Biochemist: What is the target, and where does the binder sit?

Structural biologist: It is an ester cyclase. The binder, a nanobody, is modelled against a patch of strands and the loops and helices beside them.

Biochemist: The target sequence is: MDNGDLEKTYRSYIAVLNDRRLDDLDDFVHDQVVYNGEQWSRDKYRSLLAEDTRKIPDLHYEIQLLIADSTHVSCRLWFDCTPQGEFLGIDVAGRRVSFTEHVFYRFRAGRIEEVWSVIDTDGIRRQLAG

The starting nanobody is: QLQLVESGGGLVQAGGSLRLSCTASGRVSKMGWFRQGPGKEREFVALIYWDSGYIYYADSVKGRFTISRDNAKNTLYLQMNSLKSEDTAVYYCAAEPEKTDYYPYRYYWGKGTRVTVSS

Predicted starting complex, target first:
Amino acid sequence: MDNGDLEKTYRSYIAVLNDRRLDDLDDFVHDQVVYNGEQWSRDKYRSLLAEDTRKIPDLHYEIQLLIADSTHVSCRLWFDCTPQGEFLGIDVAGRRVSFTEHVFYRFRAGRIEEVWSVIDTDGIRRQLAG
Amino acid sequence: QLQLVESGGGLVQAGGSLRLSCTASGRVSKMGWFRQGPGKEREFVALIYWDSGYIYYADSVKGRFTISRDNAKNTLYLQMNSLKSEDTAVYYCAAEPEKTDYYPYRYYWGKGTRVTVSS
């Protein structure tokens, strides 16, 4: 199968996030998704993404590395933004921070079914300590 | 060294409009506006990613302010409409130089341009 199909799908998904078109998530995410081992509805997934954009008005998902096969996508995402308060248990308080997220996605029938995500919170803490 | 020159600040009546501009001396990956009101910390206003054109606004300015760019002039604009007294601030242009993969950049800052909104 053409690995480019999931690559194109994933880039379209990221564009949806960056455009804040969260109603379009039905095209990319199953009605149930497993996120870091926890079962979520798509509505929960959408509401958490919406909360992220409210808390971080300049949030932008930048793809730095993207690898895809016929069933999975792995990605290194880059963020450089200004969280307005607490983010991931860290009081960022409107300071500008940059950090990475490394994430794997399992797709089924062209939609996300499972996500494994790690965010570099140590990098955020180091920036705030300096 | 990336240099940023703002212009367009001034005194304006509430409900009025003002347009700020900022010209960068070199290639940028993103540019935006921050502001600092009297006795307040600097806060985010608006940002544009230069190549992709993605635009983000602070909630306090959505629907009233419009950010735009002119690639040929390497110039960023902020159209401010329906101005309120709480918009009174020094507005700072900020930019990151064109970046390489995996390296965060720091913002370079202009000297700022003062906007005063009178009632």

Numbering runs sequentially along each chain, without an antibody scheme. How should I read the comparisons?

Structural biologist: Every structure and outcome here is a computed prediction, plausible but unconfirmed by measurement. Each candidate is compared with the parent, the best design so far.

Biochemist: Would glycine in place of the binder's Tyr56 bind less well than the parent?

Structural biologist: Yes, less well, by prediction. Tyr56 lies against the target's Arg20, Asp58 and His60, and hydrogen-bonds to His60 and the backbone of Asn18. Glycine has no side chain for either job, and this candidate has no reliable placement on the target.

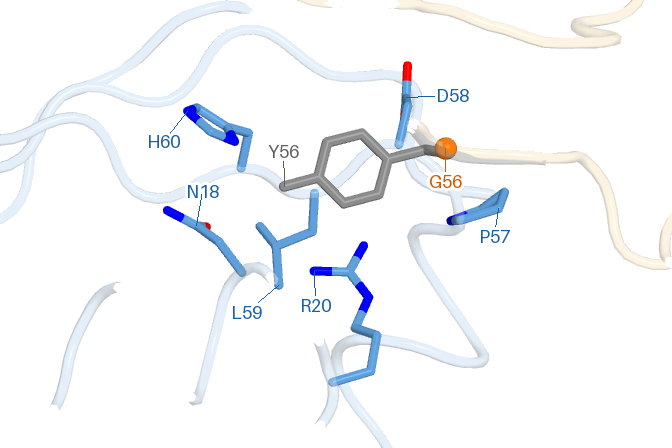
Glycine in place of Tyr56, overlaid on the parent's pose, with the old side chain gray, the new residue orange and target residues, including Asn18, Arg20, Asp58 and His60, blue. Each close-up shows one of several predicted models, with close polar atoms joined by dashes; the description keeps to bonds found in a majority of the models.

Biochemist: Would alanine in place of Tyr56 help or hurt?

Structural biologist: It is predicted to hurt. The binding position is again uncertain. A methyl group probably cannot cover the ring's surface, and it offers no hydrogen bond.

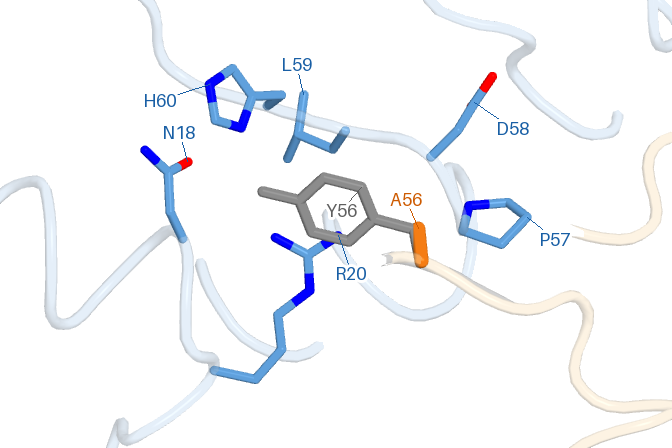
Alanine in place of Tyr56, overlaid on the parent's pose near target Asn18, Arg20, Asp58 and His60.

Biochemist: Is tryptophan in place of Tyr56 bad news for binding?

Structural biologist: Yes, it is expected to be. No dependable pose emerges, which suggests that aromatic character alone is insufficient. Tryptophan is bulkier and lacks the hydroxyl that suits the target's Asn18 and His60. Tyr56 stays.

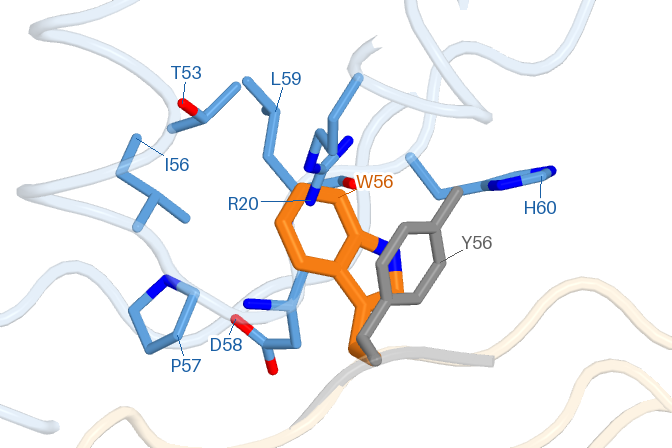
Tryptophan in place of Tyr56, overlaid on the parent's pose near target Arg20, Asp58 and His60.

Biochemist: Is serine in place of the binder's Tyr103 beneficial, detrimental or neutral?

Structural biologist: Beneficial, with a large predicted gain. Neither residue makes a lasting contact with the target, so the contacts don't explain it. A smaller side chain might let the binder's loop settle differently. This candidate becomes the parent.

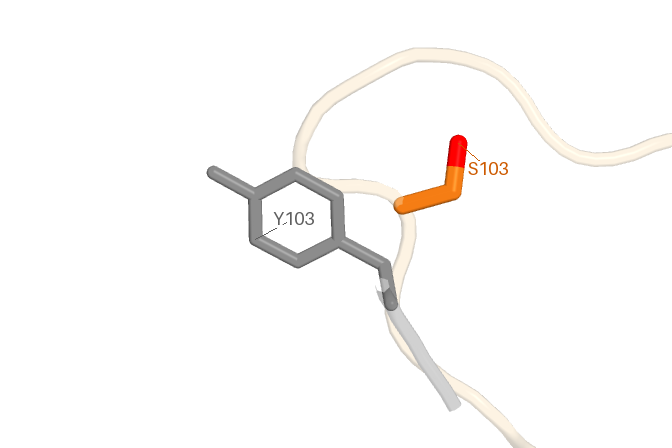
Serine in place of Tyr103, with the old binder overlaid on the new pose and no target residue near enough to draw.

Biochemist: Would tryptophan in place of the binder's Tyr49 make binding worse or better?

Structural biologist: Far worse, as modelled. Tyr49 rests against the target's His60, whereas the candidate cannot be placed with confidence. The larger ring may not fit beside that histidine.

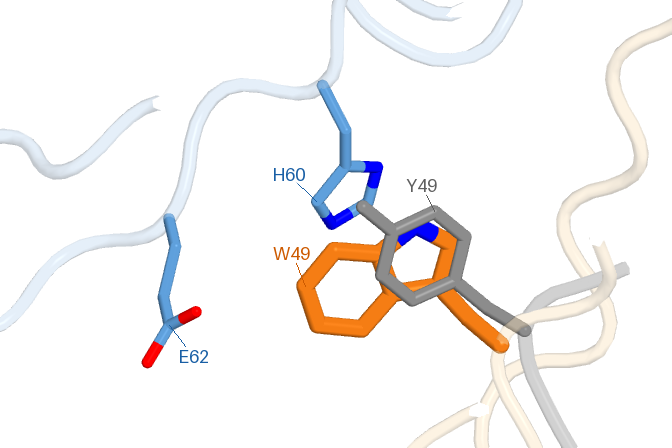
Tryptophan in place of Tyr49, with target His60 and Glu62.

Biochemist: Is it correct that glycine in place of Tyr49 outperforms the parent?

Structural biologist: No, it is predicted to underperform badly. The ring that meets the target's His60 is gone, and the pose is uncertain. With both enlargement and removal costly, I infer that tyrosine's size suits this spot. Tyr49 is kept.

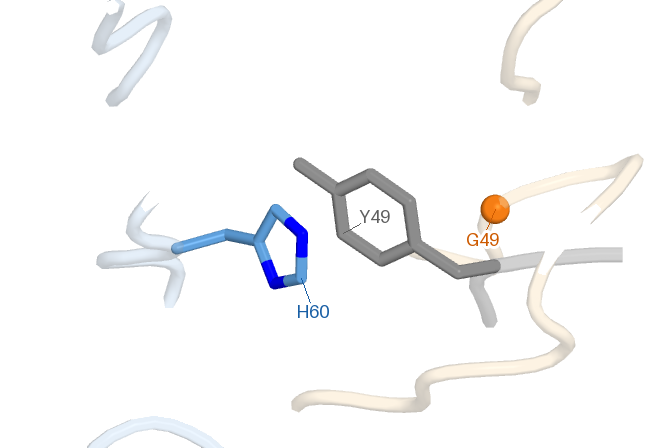
Glycine in place of Tyr49, with target His60.

Biochemist: Would serine in place of the binder's Tyr54 bind less well than the parent?

Structural biologist: Yes, much less well in the prediction. Tyr54 covers the target's Asn18, Asp19 and His60, and with serine no convincing arrangement appears. Serine retains a hydroxyl, so the ring's reach and breadth are probably what is missed. The parent stands.

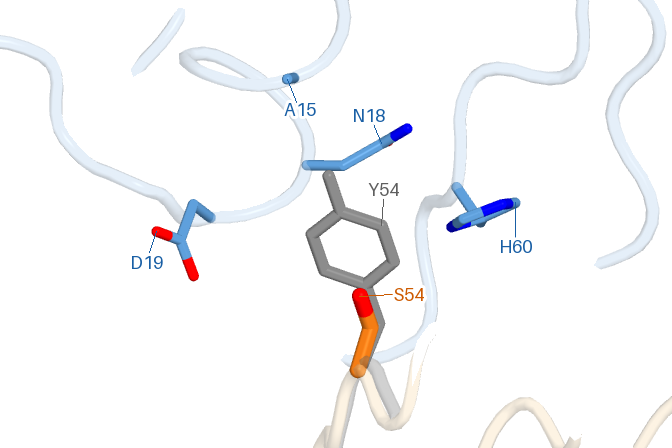
Serine in place of Tyr54, overlaid on the parent's pose near target Ala15, Asn18, Asp19 and His60.

Biochemist: Would aspartate in place of the binder's Glu96 help or hurt?

Structural biologist: It is predicted to help greatly. In this parent, Glu96 sits near the target's Asp80, another negative charge. Aspartate keeps that awkward neighbour but also forms a salt bridge with the target's Arg96. Glutamate makes that bridge in the starting design too, so the advantage may lie in how the shorter side chain positions its charge. Asp96 is carried forward with Ser103.

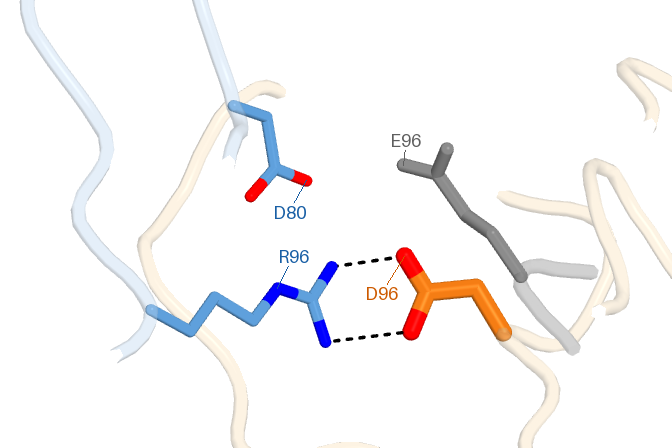
Aspartate in place of the binder's Glu96, with target Asp80 and Arg96.

Biochemist: Is glutamate in place of the binder's Arg106 bad news?

Structural biologist: No, it is good news for predicted binding. Both residues only graze the target's Arg96. Exchanging a positive charge for a negative one near that arginine plausibly improves the electrostatics without a direct bridge. Glu106 joins the parent.

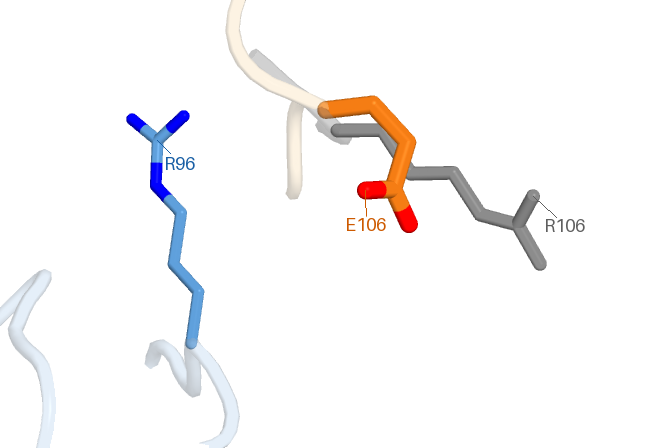
Glutamate in place of Arg106, with target Arg96.

Biochemist: Which label fits proline in place of the binder's Tyr102: beneficial, detrimental or neutral?

Structural biologist: Neutral, as computed. Tyr102 hydrogen-bonds to the target's Glu62 and leans on Glu62, Gln64 and Trp78, while proline holds no consistent contact. The contacts don't explain why that loss costs so little. With no clear gain, the parent keeps Tyr102.

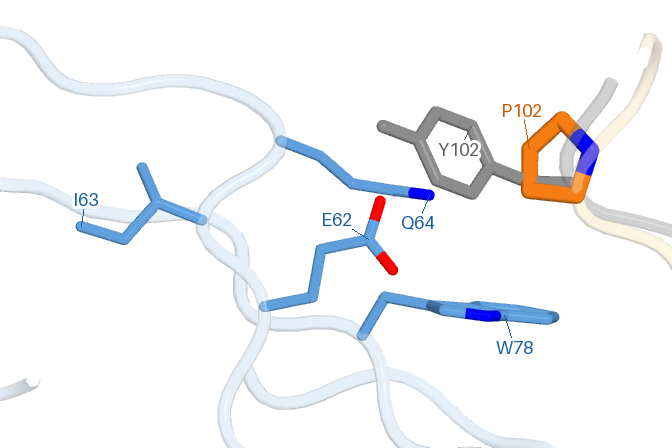
Proline in place of Tyr102, with target Glu62, Ile63, Gln64 and Trp78.

Biochemist: Would glutamine in place of the binder's Asp96 make binding worse or better?

Structural biologist: Much worse, by prediction. Glutamine turns the repulsion with the target's Asp80 into a hydrogen bond, but gives up the salt bridge to the target's Arg96. Elsewhere, the binder's Tyr105 gains contact with target Trp78, and its Lys30 and Lys99 no longer sit near target Arg96, while its Tyr102 loses the hydrogen bond to target Glu62. Losing the short acid apparently outweighs the relieved repulsions, so Asp96 stays.

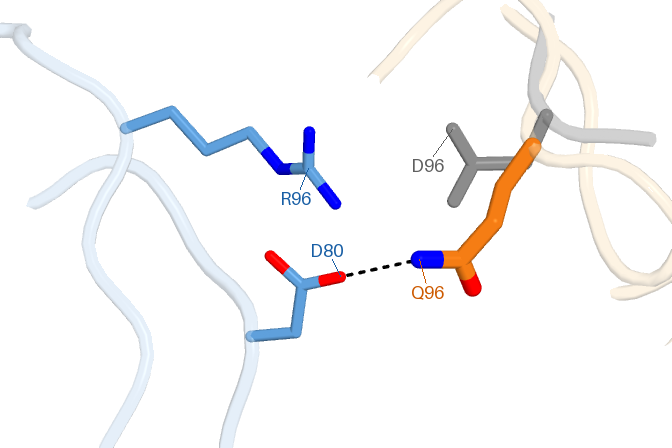
Glutamine in place of the binder's Asp96, with target Asp80 and Arg96.

Biochemist: Is it fair to say that tyrosine in place of Asp96 outperforms the parent?

Structural biologist: No, its predicted binding falls far short. The charge that pairs with the target's Arg96 disappears, and there is no trustworthy pose. A bulky neutral ring probably suits this charged spot poorly.

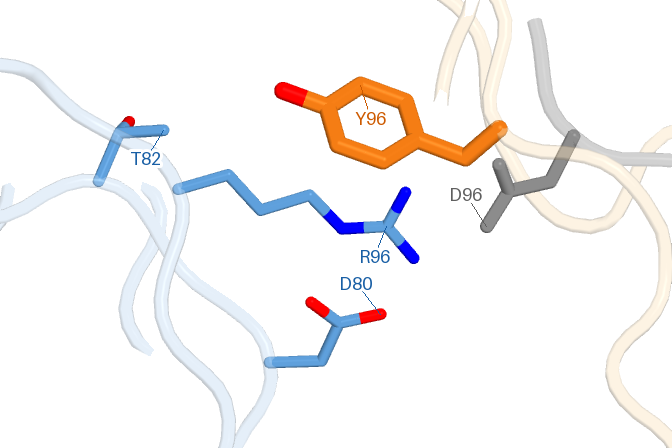
Tyrosine in place of the binder's Asp96, with target Asp80, Thr82 and Arg96.

Biochemist: On the present parent, would tryptophan in place of Tyr56 bind less well?

Structural biologist: Yes, far less well, as modelled. Tyr56 still hydrogen-bonds to the target's Asn18 and His60, and tryptophan again leaves the placement unresolved. The gains elsewhere do not seem to relax the preference for tyrosine.

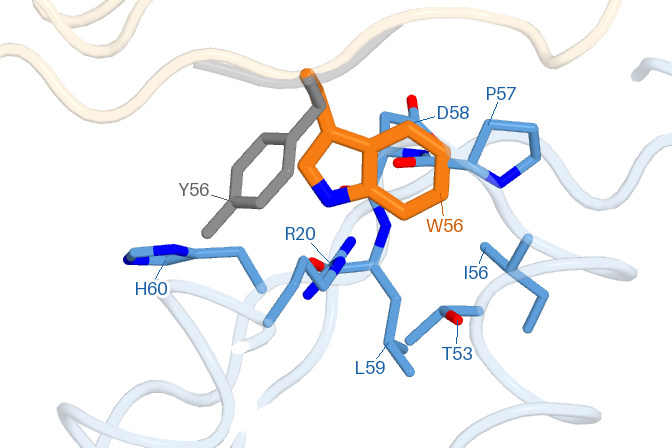
Tryptophan in place of Tyr56, overlaid on the present parent's pose near target Arg20, Asp58 and His60.

Biochemist: Would arginine in place of the binder's Tyr107 help or hurt?

Structural biologist: It is expected to hurt severely. Tyr107 lies against the target's Arg96. Arginine keeps that contact but brings two positive charges together, the likely cause. The binder's Lys30 also loses its hydrogen bond to the backbone of target Asp80, although its Lys99 is no longer close to target Arg96. Tyr107 is retained.

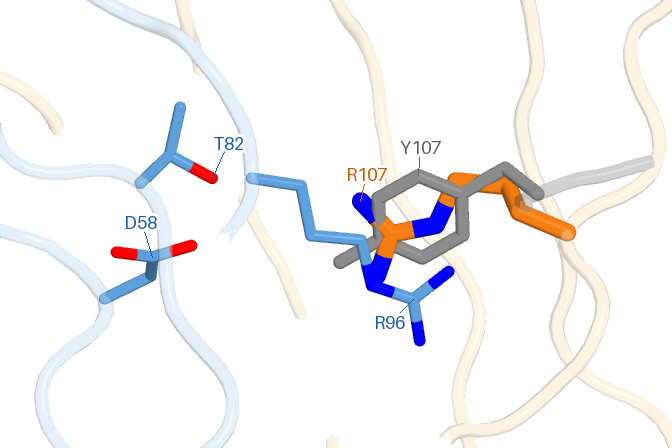
Arginine in place of Tyr107, with target Asp58, Thr82 and Arg96.

Biochemist: Is glutamate in place of the binder's Asp96 bad news?

Structural biologist: Yes, very bad news for predicted binding. Both acids bridge to the target's Arg96 and sit near its Asp80, so the bridge alone cannot explain the preference. With glutamate, the binder's Tyr102 loses its hydrogen bond to target Glu62 and its contact with Trp78, though a repulsion between binder Lys99 and target Arg96 also goes. Since Tyr102 appears replaceable, I suspect the extra methylene disturbs the seating of the loop more broadly. Asp96 stays.

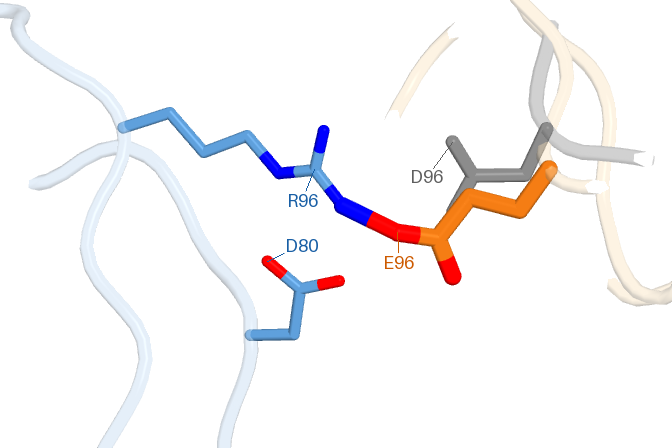
Glutamate in place of the binder's Asp96, with target Asp80 and Arg96.

Biochemist: Which design comes out best overall?

Structural biologist: The one combining Asp96, Ser103 and Glu106, which is predicted to bind far better than the start and has a confidently modelled interface. Its sequence is: QLQLVESGGGLVQAGGSLRLSCTASGRVSKMGWFRQGPGKEREFVALIYWDSGYIYYADSVKGRFTISRDNAKNTLYLQMNSLKSEDTAVYYCAADPEKTDYSPYEYYWGKGTRVTVSS

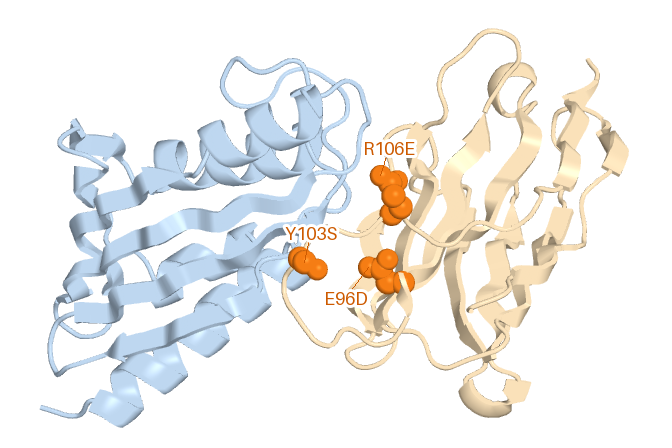
The whole final complex, with the target pale blue, the binder pale orange and the side chains that differ from the start as orange spheres.

Biochemist: What does this target want from a binder?

Structural biologist: Around the target's His60, the predictions favor tyrosines at binder positions 49, 54 and 56, the last supplying hydrogen bonds as well as packing. Near the target's Arg96, they favor a short acid, aspartate, at binder position 96, glutamate over arginine at 106, and tyrosine over arginine at 107. Serine is preferred to tyrosine at 103 despite making no steady contact, and 102 tolerates proline.

The modelled interface also has binder Phe44 against target Pro57 and Asp58, binder Lys30 and Lys99 bridging to target Asp80, and the backbone of binder Tyr105 hydrogen-bonding to target Arg96, though no mutation tests these.

The predictions argue against shrinking the three tyrosines around His60, putting tryptophan at 49 or 56, lengthening or neutralizing Asp96, and adding positive charge beside the target's Arg96.